The target is a metallo-beta-lactamase domain-containing protein from a Blastocatellia bacterium.

Target sequence: MKLIVLGSGTSIPHTTRSAPGYWLETGGGSLLLDISADTLHRMAEEQLDWANLDAIWISHFHLDHCGGLAPFLFGTRAAPETQQRRKPLGLYGPLGFRKILEAIDQADNYRLFKQPFPIELIEIEAGGDFEILPGVQAVTFSTPHTKESLAIRLKDKSGTLVYTSDTGYSEDLAAFPEAQTFS

Starting minibinder sequence: GDDDDVTVIVQASEDEDGDEVITVTVIPDDETVPLVVNLQPDDGHRFRRAVIEIERDDDGNVVRITIEAFYRDEDGEEVVRELRYEFTFDD

Modelled complex:
């Protein structure tokens, strides 16, 4: 399991930091944890295989965490790199995810769901326990941020990763016994 | 939950000025104090990327975590910070 941090900033424009985006390589494929508008450029700049990305996880609906999703899907609809793709793209996020993406899609008929490959959009509740990629188990839990905000624990043969997204000031993750006791 | 697993947590938080801070926390599965690494760039440096890798021995014990953080300085030159955390589980 290998994590590549593409951005560590906020939605505020910044000369030295880009908004959040995290590329995770697992034994079961590639997973993007959140996708800001900056993440698109950052993936290309770092020569990541975005055309073959297997899944995207959305932690919550602040635009610095999901605002790159619609532009990304608009691009993959037409990009030469995706025209021969047959494997699905998994889109995972909290309850309300479909409604938000459909509202953006319908605003100007962007046809975001008309990809050359299948889209699988799955809404996840807190306490979700599911296989997000082959051999990669995910468990979700609420975080004190937005109403829908979820942290995710990802486990494969090589390791365990917890991505909390935004939490609060200086919270000690040792105060989340569930993160330490998940197996 | 097997007892020799190590959890790596990537967390976004805000400092007192409202700036988002990304931390990587390494939590052993025992009573050991968590190790926290802040990825925030120095003033005038630009964050480029960070890479976190976990190395295991043949028995599946975590033996090393490598954190490589890549920045650009004010002149556009690459600055690399590398942190290695070594673990022994012979107890």
């Amino acid at each position: 399991m290998k994590l590549i941090v593409l951005g560590s900033g906020t939605s505020i424009p910044h000369t030295t930091r880009s908004a959040p985006g995290y590329w995770l390589e697992t034994g079961g494929g590639s997973l993007l944890l959140d996708i800001s508008a900056d993440t698109l450029h950052r993936m290309a700049e770092e020569q990541l295989d975005w055309a073959n990305l297997d899944a995207i996880w959305i932690s919550h609906f602040h635009l610095d965490h999901c605002g790159g999703l619609a532009p990304f899907l608009f691009g993959t609809r037409a990009a030469p790199e995706t025209q021969q793709r047959r494997k699905p793209l998994g889109l995972y996020g909290p309850l309300g995810f479909r409604k938000i993406l459909e509202a953006i899609d319908q605003a100007d008929n962007y046809r975001l769901f008309k990809q050359p490959f299948p889209i699988e959009l799955i809404e996840i509740e807190a306490g979700g326990d599911f296989e997000i990629l082959p051999g990669v188990q995910a468990v979700t839990f609420s975080t004190p941020h937005t109403k829908e905000s979820l942290a995710i624990r990802l486990k494969d043969k090589s390791g365990t990763l917890v991505y909390t997204s935004d939490t609060g000031y200086s919270e000690d993750l040792a105060a989340f016994p569930e993160a330490q006791t998940f197996s | 939950g097997d007892d020799d697993d190590v959890t790596v947590i990537v967390q976004a938080s805000e400092d007192e000025d409202g700036d988002e801070v990304i931390t990587v926390t390494v939590i052993p599965d025992d009573e050991t104090v968590p190790l926290v690494v802040n990825l925030q760039p120095d003033d005038g440096h630009r964050f480029r990327r960070a890479v976190i890798e976990i190395e295991r021995d043949d028995d599946g014990n975590v033996v090393r975590i490598t954190i490589e953080a890549f920045y650009r300085d004010e002149d556009g030159e690459e600055v690399v910070r590398e942190l290695r955390y070594e673990f022994t589980f012979d107890d």

All structures and binding outcomes here are computer predictions, not measurements.

Q: What happens when binder aspartate 3, a loop residue with no lasting hold on the target, is mutated to proline?

A: Computed binding is essentially unchanged, so the starting design remains the current lead. The binder shifts position, but Pro3 finds no steady partner either.

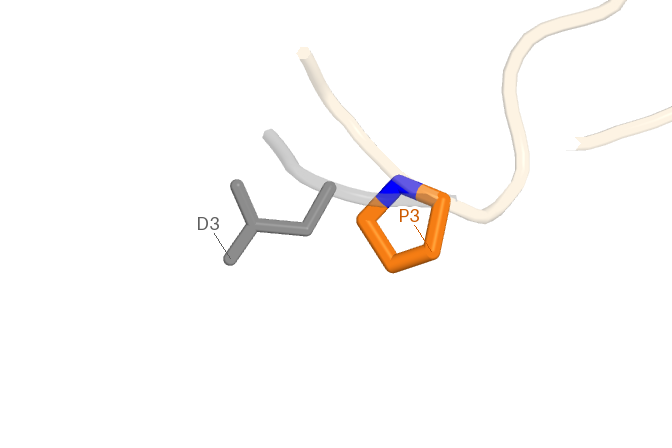
Aspartate 3 to proline, with the old side chain gray and the new one orange; target residues, blue in these close-ups, are too distant to appear. Only one of the repeated predictions is pictured each time, with dashes for its possible hydrogen bonds; the description keeps to bonds found in a majority of the models.

Q: Binder glycine 1, in the same loop, also lacks a steady contact. What does mutating it to tyrosine do?

A: Predicted affinity stays about level, and the mutation is dropped. The binder moves and Tyr1 grazes target Lys155, probably too lightly to matter.

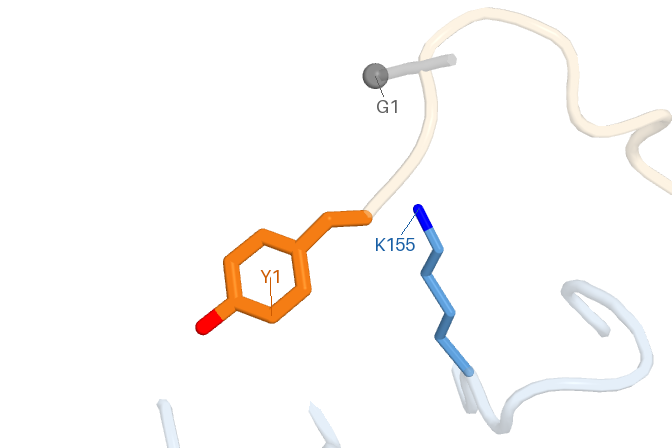
Glycine 1 to tyrosine beside target Lys155, with the old binder overlaid on the new pose.

Q: The next design mutates glycine 1 to serine and arginine 48 to isoleucine. Binder Arg48, on strand 4, has a backbone hydrogen bond to target Arg42 and a salt bridge with target Glu46. How does the pair fare?

A: The modelled interface improves, and this becomes the current lead. Ser1 makes no steady contact, while Ile48 keeps the hydrogen bond and gives up the salt bridge. Removing a positive charge near target Arg42 may help, though neither mutation is tested alone.

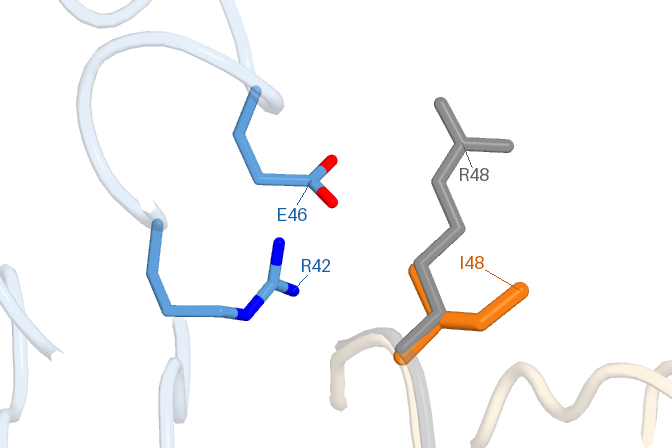
Arginine 48 to isoleucine, with target Arg42 and Glu46.

Q: Binder Val6, on strand 1, pairs its backbone with target Thr160. Binder Ala50, on strand 4, does the same with target Val5 and also rests against it. What follows from valine 6 to alanine with alanine 50 to leucine?

A: The pair is predicted to destabilize the complex severely and is discarded. No reliable binding arrangement emerges. Both mutations fall where binder and target strands pair, and this design cannot separate their effects.

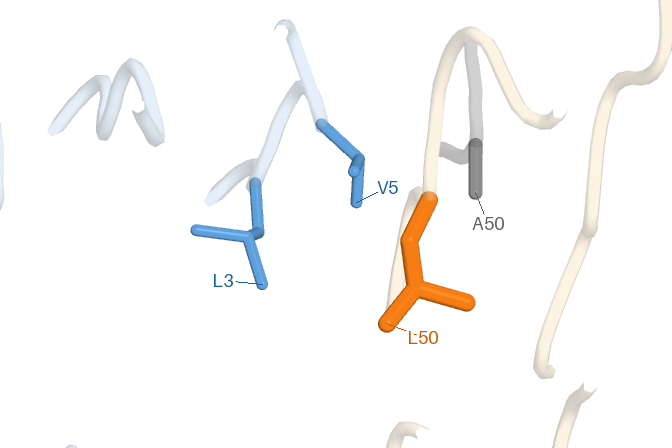
Alanine 50 to leucine, with target Leu3 and Val5.

Q: On binder strand 1, Ala12 forms backbone hydrogen bonds with target Ser165 and Thr167, while Glu14 has no regular partner. What about alanine 12 to proline plus glutamate 14 to valine?

A: Computed binding goes up, and both mutations enter the current lead. Pro12 lies against target Tyr163 and Ser165, while Val14 stays clear of the target. Proline cannot donate a backbone hydrogen bond, but its ring may compensate through packing. The second mutation could also contribute.

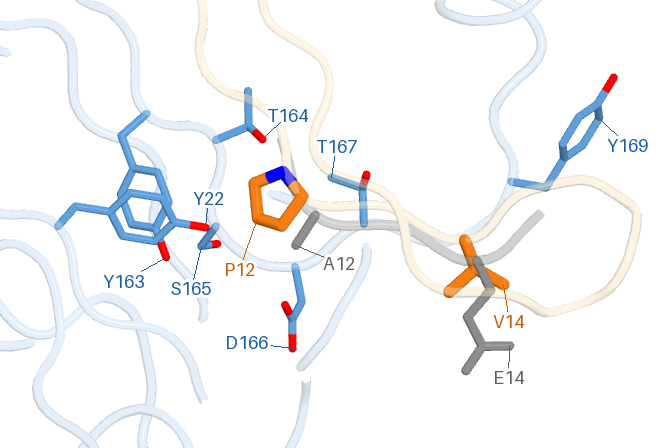
Alanine 12 to proline and glutamate 14 to valine, with nearby target residues including Tyr163, Ser165 and Thr167.

Q: What does alanine 50 to leucine do by itself, at the binder position paired with target Val5?

A: Predicted affinity is far lower, so alanine stays. The binder shifts, and Leu50 loses the pairing and only brushes target Leu3. Binder Val8 and Val10 come away from target Leu161 and Tyr22, despite new contacts elsewhere. Leucine appears to fit poorly enough to disturb both strands.

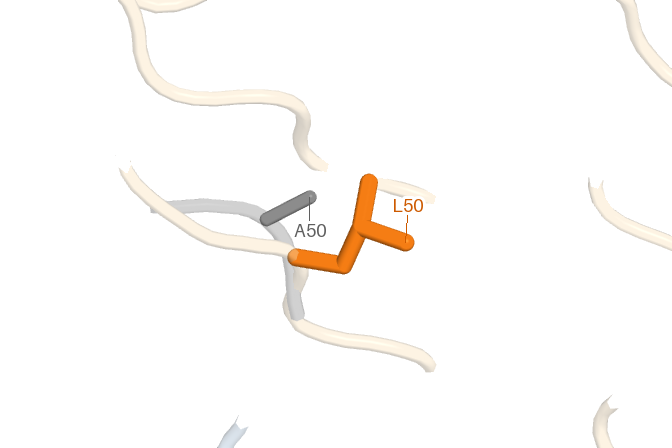
Alanine 50 to leucine, with the old binder overlaid on the new pose and no target residue close enough to show.

Q: Binder Thr25, on strand 2, has no steady contact, whereas Leu39, on strand 3, leans on target Val5. How do threonine 25 to isoleucine and leucine 39 to threonine perform together?

A: The modelled interaction gets much weaker, and neither is kept. Ile25 reaches target Leu173, but Thr39 lets go of Val5. The binder shifts, again losing its packing against target Leu161 and Tyr22. A smaller, polar side chain may cover hydrophobic Val5 poorly, though either mutation could be responsible.

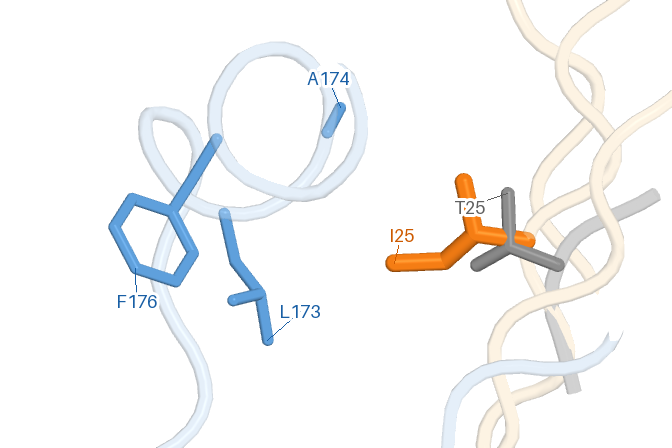
Threonine 25 to isoleucine, with target Leu173, Ala174 and Phe176.

Q: Binder Thr7, on strand 1, sits against target Thr160, and binder Val51, on strand 4, against target Lys2 and Ile4. What comes of threonine 7 to histidine with valine 51 to methionine?

A: Computed binding goes down sharply, leaving the current lead in place. The binder has no dependable placement. Threonine and valine are beta-branched residues that favor strands, so replacing both may undermine the pairing.

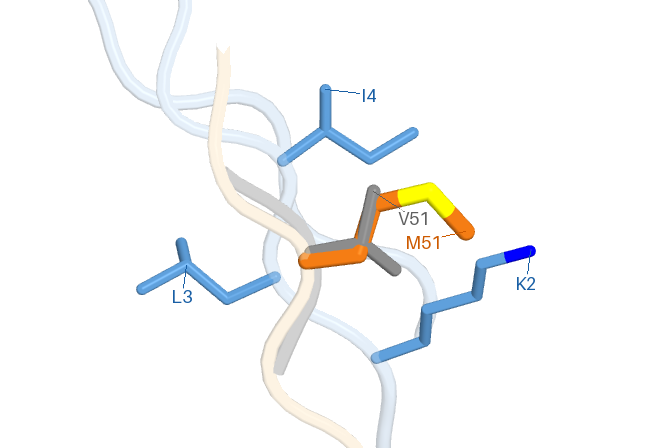
Valine 51 to methionine, with target Lys2, Leu3 and Ile4.

Q: Neither binder Val14, on strand 1, nor Tyr71, on strand 5, steadily touches the target. What happens with valine 14 to phenylalanine and tyrosine 71 to phenylalanine?

A: The modelled interface deteriorates, and the design is set aside. Phe14 meets target Thr10, while Phe71 makes no contact. Binder Glu20 loses its packing on Thr10, and binder Phe47 leaves target Ser8. The new ring at 14 may displace existing contacts, although its effect is not isolated.

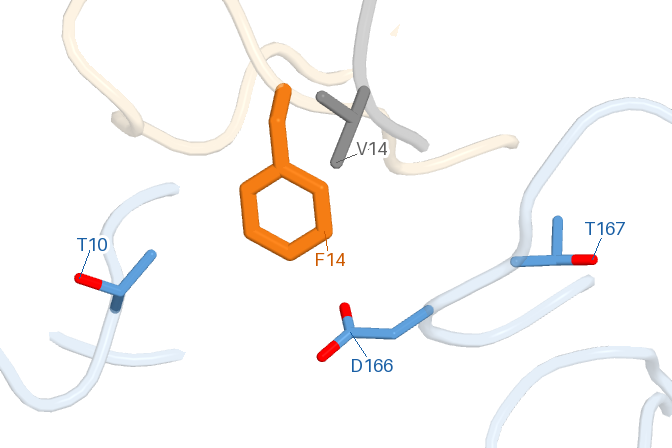
Valine 14 to phenylalanine, with target Thr10, Asp166 and Thr167.

Q: Binder Glu20, on strand 2, lies against target Thr10 and has a backbone hydrogen bond to target Arg17. What does glutamate 20 to aspartate do?

A: This mutation is predicted to stabilize the complex and joins the current lead. Asp20 keeps both contacts, and binder Gln40 gains hydrogen bonds to target Ser8. The shorter side chain may let the binder settle against this loop while keeping a negative charge near Arg17.

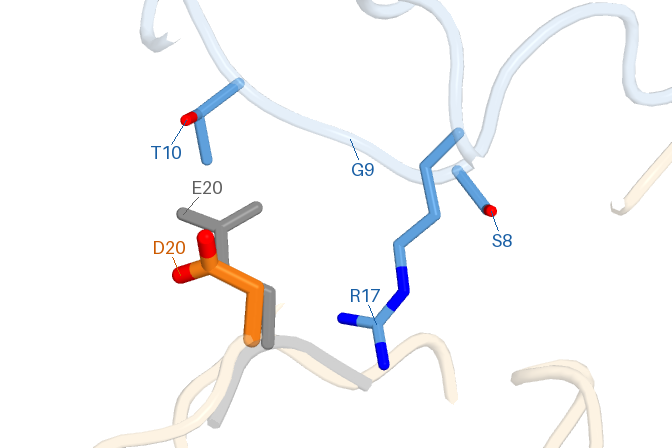
Glutamate 20 to aspartate, with target Ser8, Gly9, Thr10 and Arg17.

Q: With Asp20 in place, binder Ala50 still pairs with and rests on target Val5. How does alanine 50 to leucine fare now?

A: Predicted affinity is again much lower, and the mutation is rejected. Leu50 touches Val5 but loses the backbone pairing. The binder shifts, giving up packing on target Leu161, Tyr22 and Tyr163. A new salt bridge from binder Asp20 to target Arg17 apparently cannot make up for that.

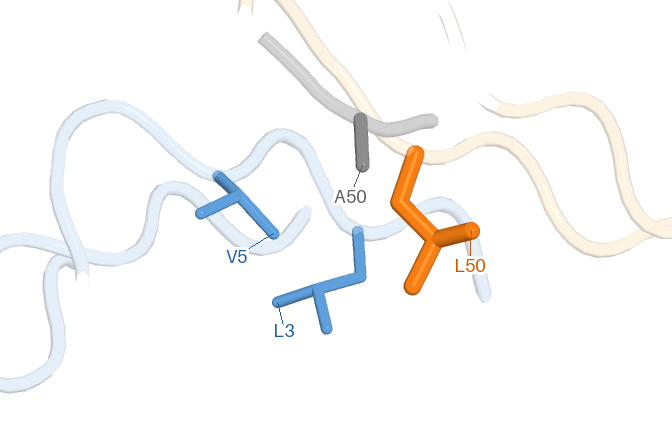
Alanine 50 to leucine, shown beside target Leu3 and Val5.

Q: In the binder's first loop, Asp4 has no steady partner and Asp5 forms a salt bridge with target Lys155. What results from aspartate 4 to asparagine, aspartate 5 to glutamate and, opposite target Val5, alanine 50 to tyrosine?

A: The modelled interaction gets stronger, and all three are carried forward. Asn4 remains free, Glu5 only skims Lys155, and Tyr50 keeps both the pairing and the packing with Val5. Binder Asp19 gains a salt bridge with target Arg17, while binder Val10 trades target Tyr22 and Tyr163 for Leu3.

No single mutation can take the credit, but size alone cannot explain the leucine results. A flat ring may fit where leucine's forked side chain does not.

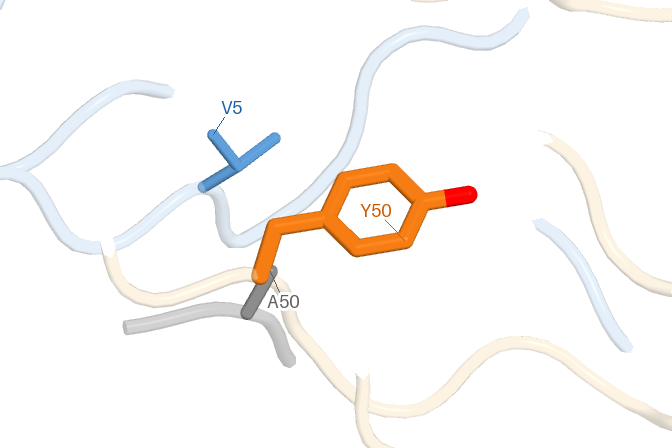
Alanine 50 to tyrosine, with target Val5.

Q: Binder Asp57 lies in a loop without steady target contact. What is the effect of aspartate 57 to serine?

A: Computed binding goes up, making this the current lead. Ser57 has no partner either, but nearby binder Ile54 now rests on target Ser158. The effect may be indirect, through the loop's shape or charge.

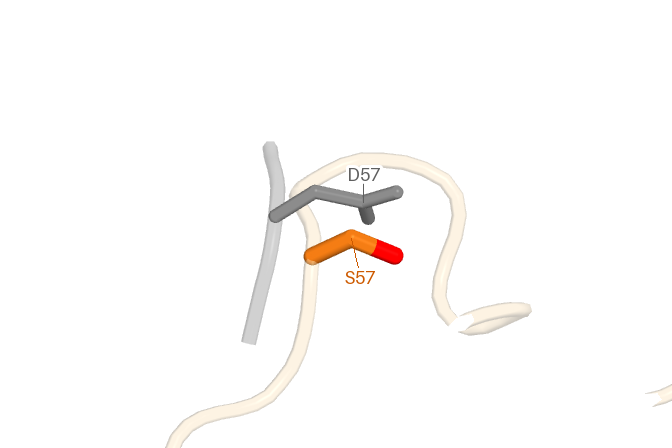
Aspartate 57 to serine, with no target residue near enough to draw.

Q: Binder Val33 is a loop residue with no steady contact, Ile48 has a backbone hydrogen bond to target Arg42, and Val51 touches target Lys2. What about valine 33 to isoleucine, isoleucine 48 to glutamine and valine 51 to isoleucine?

A: Predicted affinity is lower, and none is retained. Ile33 stays free and Ile51 keeps Lys2, but Gln48 exchanges the Arg42 bond for contact with target Thr16. Binder Arg46 leaves Thr16 and approaches the like charge of target Arg17, while binder Phe47 loses target Val5. This rearrangement may explain the decline, though it cannot be assigned to one mutation.

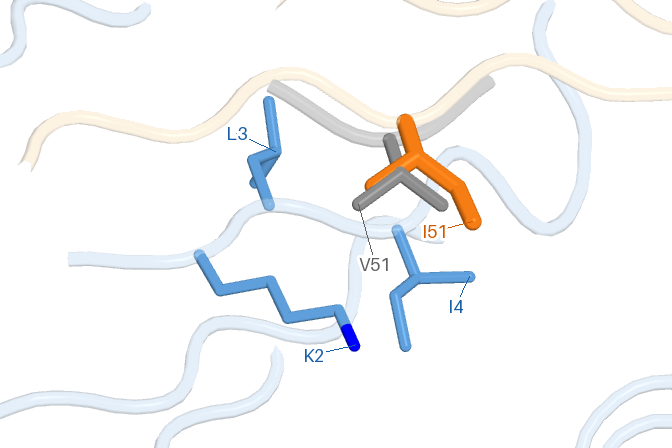
Valine 51 to isoleucine, with target Lys2, Leu3 and Ile4.

Q: Binder Val6 pairs its backbone with target Thr160. What does valine 6 to isoleucine change?

A: Computed binding holds about steady, so valine stays. Ile6 preserves the pairing, as expected of another beta-branched residue, although binder Val10 loses a hydrogen bond to target Thr164.

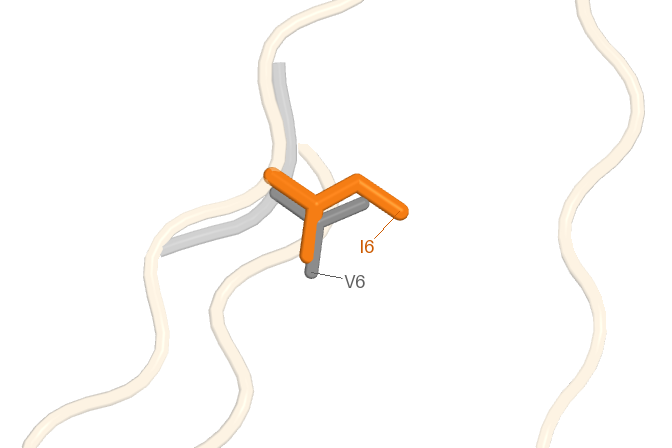
Valine 6 to isoleucine, with no target residue within drawing range.

Q: Binder Ile22, on strand 2, nestles against target Ser8 and Tyr22. Binder Pro34, in a loop, has no steady contact, and Glu82, on strand 6, grazes target Phe182. How do isoleucine 22 to leucine, proline 34 to isoleucine and glutamate 82 to leucine fare?

A: The modelled interface is about as good as before, and the current lead stands. Leu22 switches to target Val5, while Ile34 and Leu82 have no lasting contacts. Binder Ile9 gains target Phe176 and binder Arg49 loses target Ile4, so gains and losses may cancel.

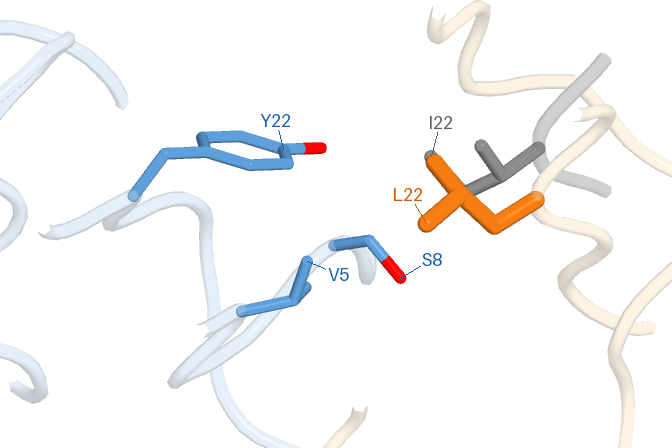
Isoleucine 22 to leucine, with target Val5, Ser8 and Tyr22.

The best design overall is the one completed by aspartate 57 to serine. It also carries Ser1, Asn4, Glu5, Pro12, Val14, Asp20, Ile48 and Tyr50. Its predicted affinity is far higher than that of the starting design, and its interface is modelled with confidence.

Final minibinder sequence: SDDNEVTVIVQPSVDEDGDDVITVTVIPDDETVPLVVNLQPDDGHRFIRYVIEIERSDDGNVVRITIEAFYRDEDGEEVVRELRYEFTFDD

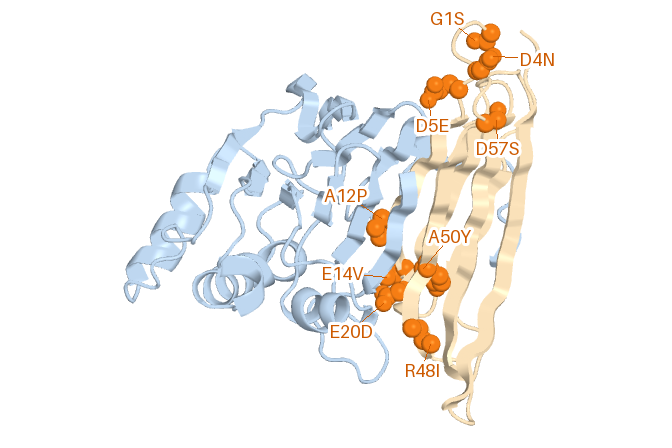
The final complex, with the target pale blue, the binder pale orange and side chains that differ from the start as orange spheres.

The predictions favor a binder that pairs its backbone with two target strands. Binder Val6, Val8 and Val10 run along target Thr160 to Thr164, while binder Tyr50, Ile52 and Ile54 pair with target Val5, Leu3 and Met1. Beta-branched side chains suit most of these positions and the neighboring 7 and 51, with hydrophobic ones covering target Leu3 and Leu161. Alanine or tyrosine fits at 50, and binder Phe47 adds aromatic packing on target Val5 to Gly7.

Around this core, the favored design places binder Asp19 and Asp20 by target Arg17, Arg49 by target Glu46, and Pro12 against target Tyr163. Position 48 keeps a backbone bond to target Arg42 and needs no charge, and the loop at 57 does better with serine than aspartate.

The clearest thing to avoid is leucine at 50. The predictions also caution, less directly, against replacing the beta-branched residues at 7 and 51 together, a polar residue at 39, a bulky ring at 14, and positive charge near target Arg17. Above all, they favor keeping the paired strands in place over adding contacts that move the binder.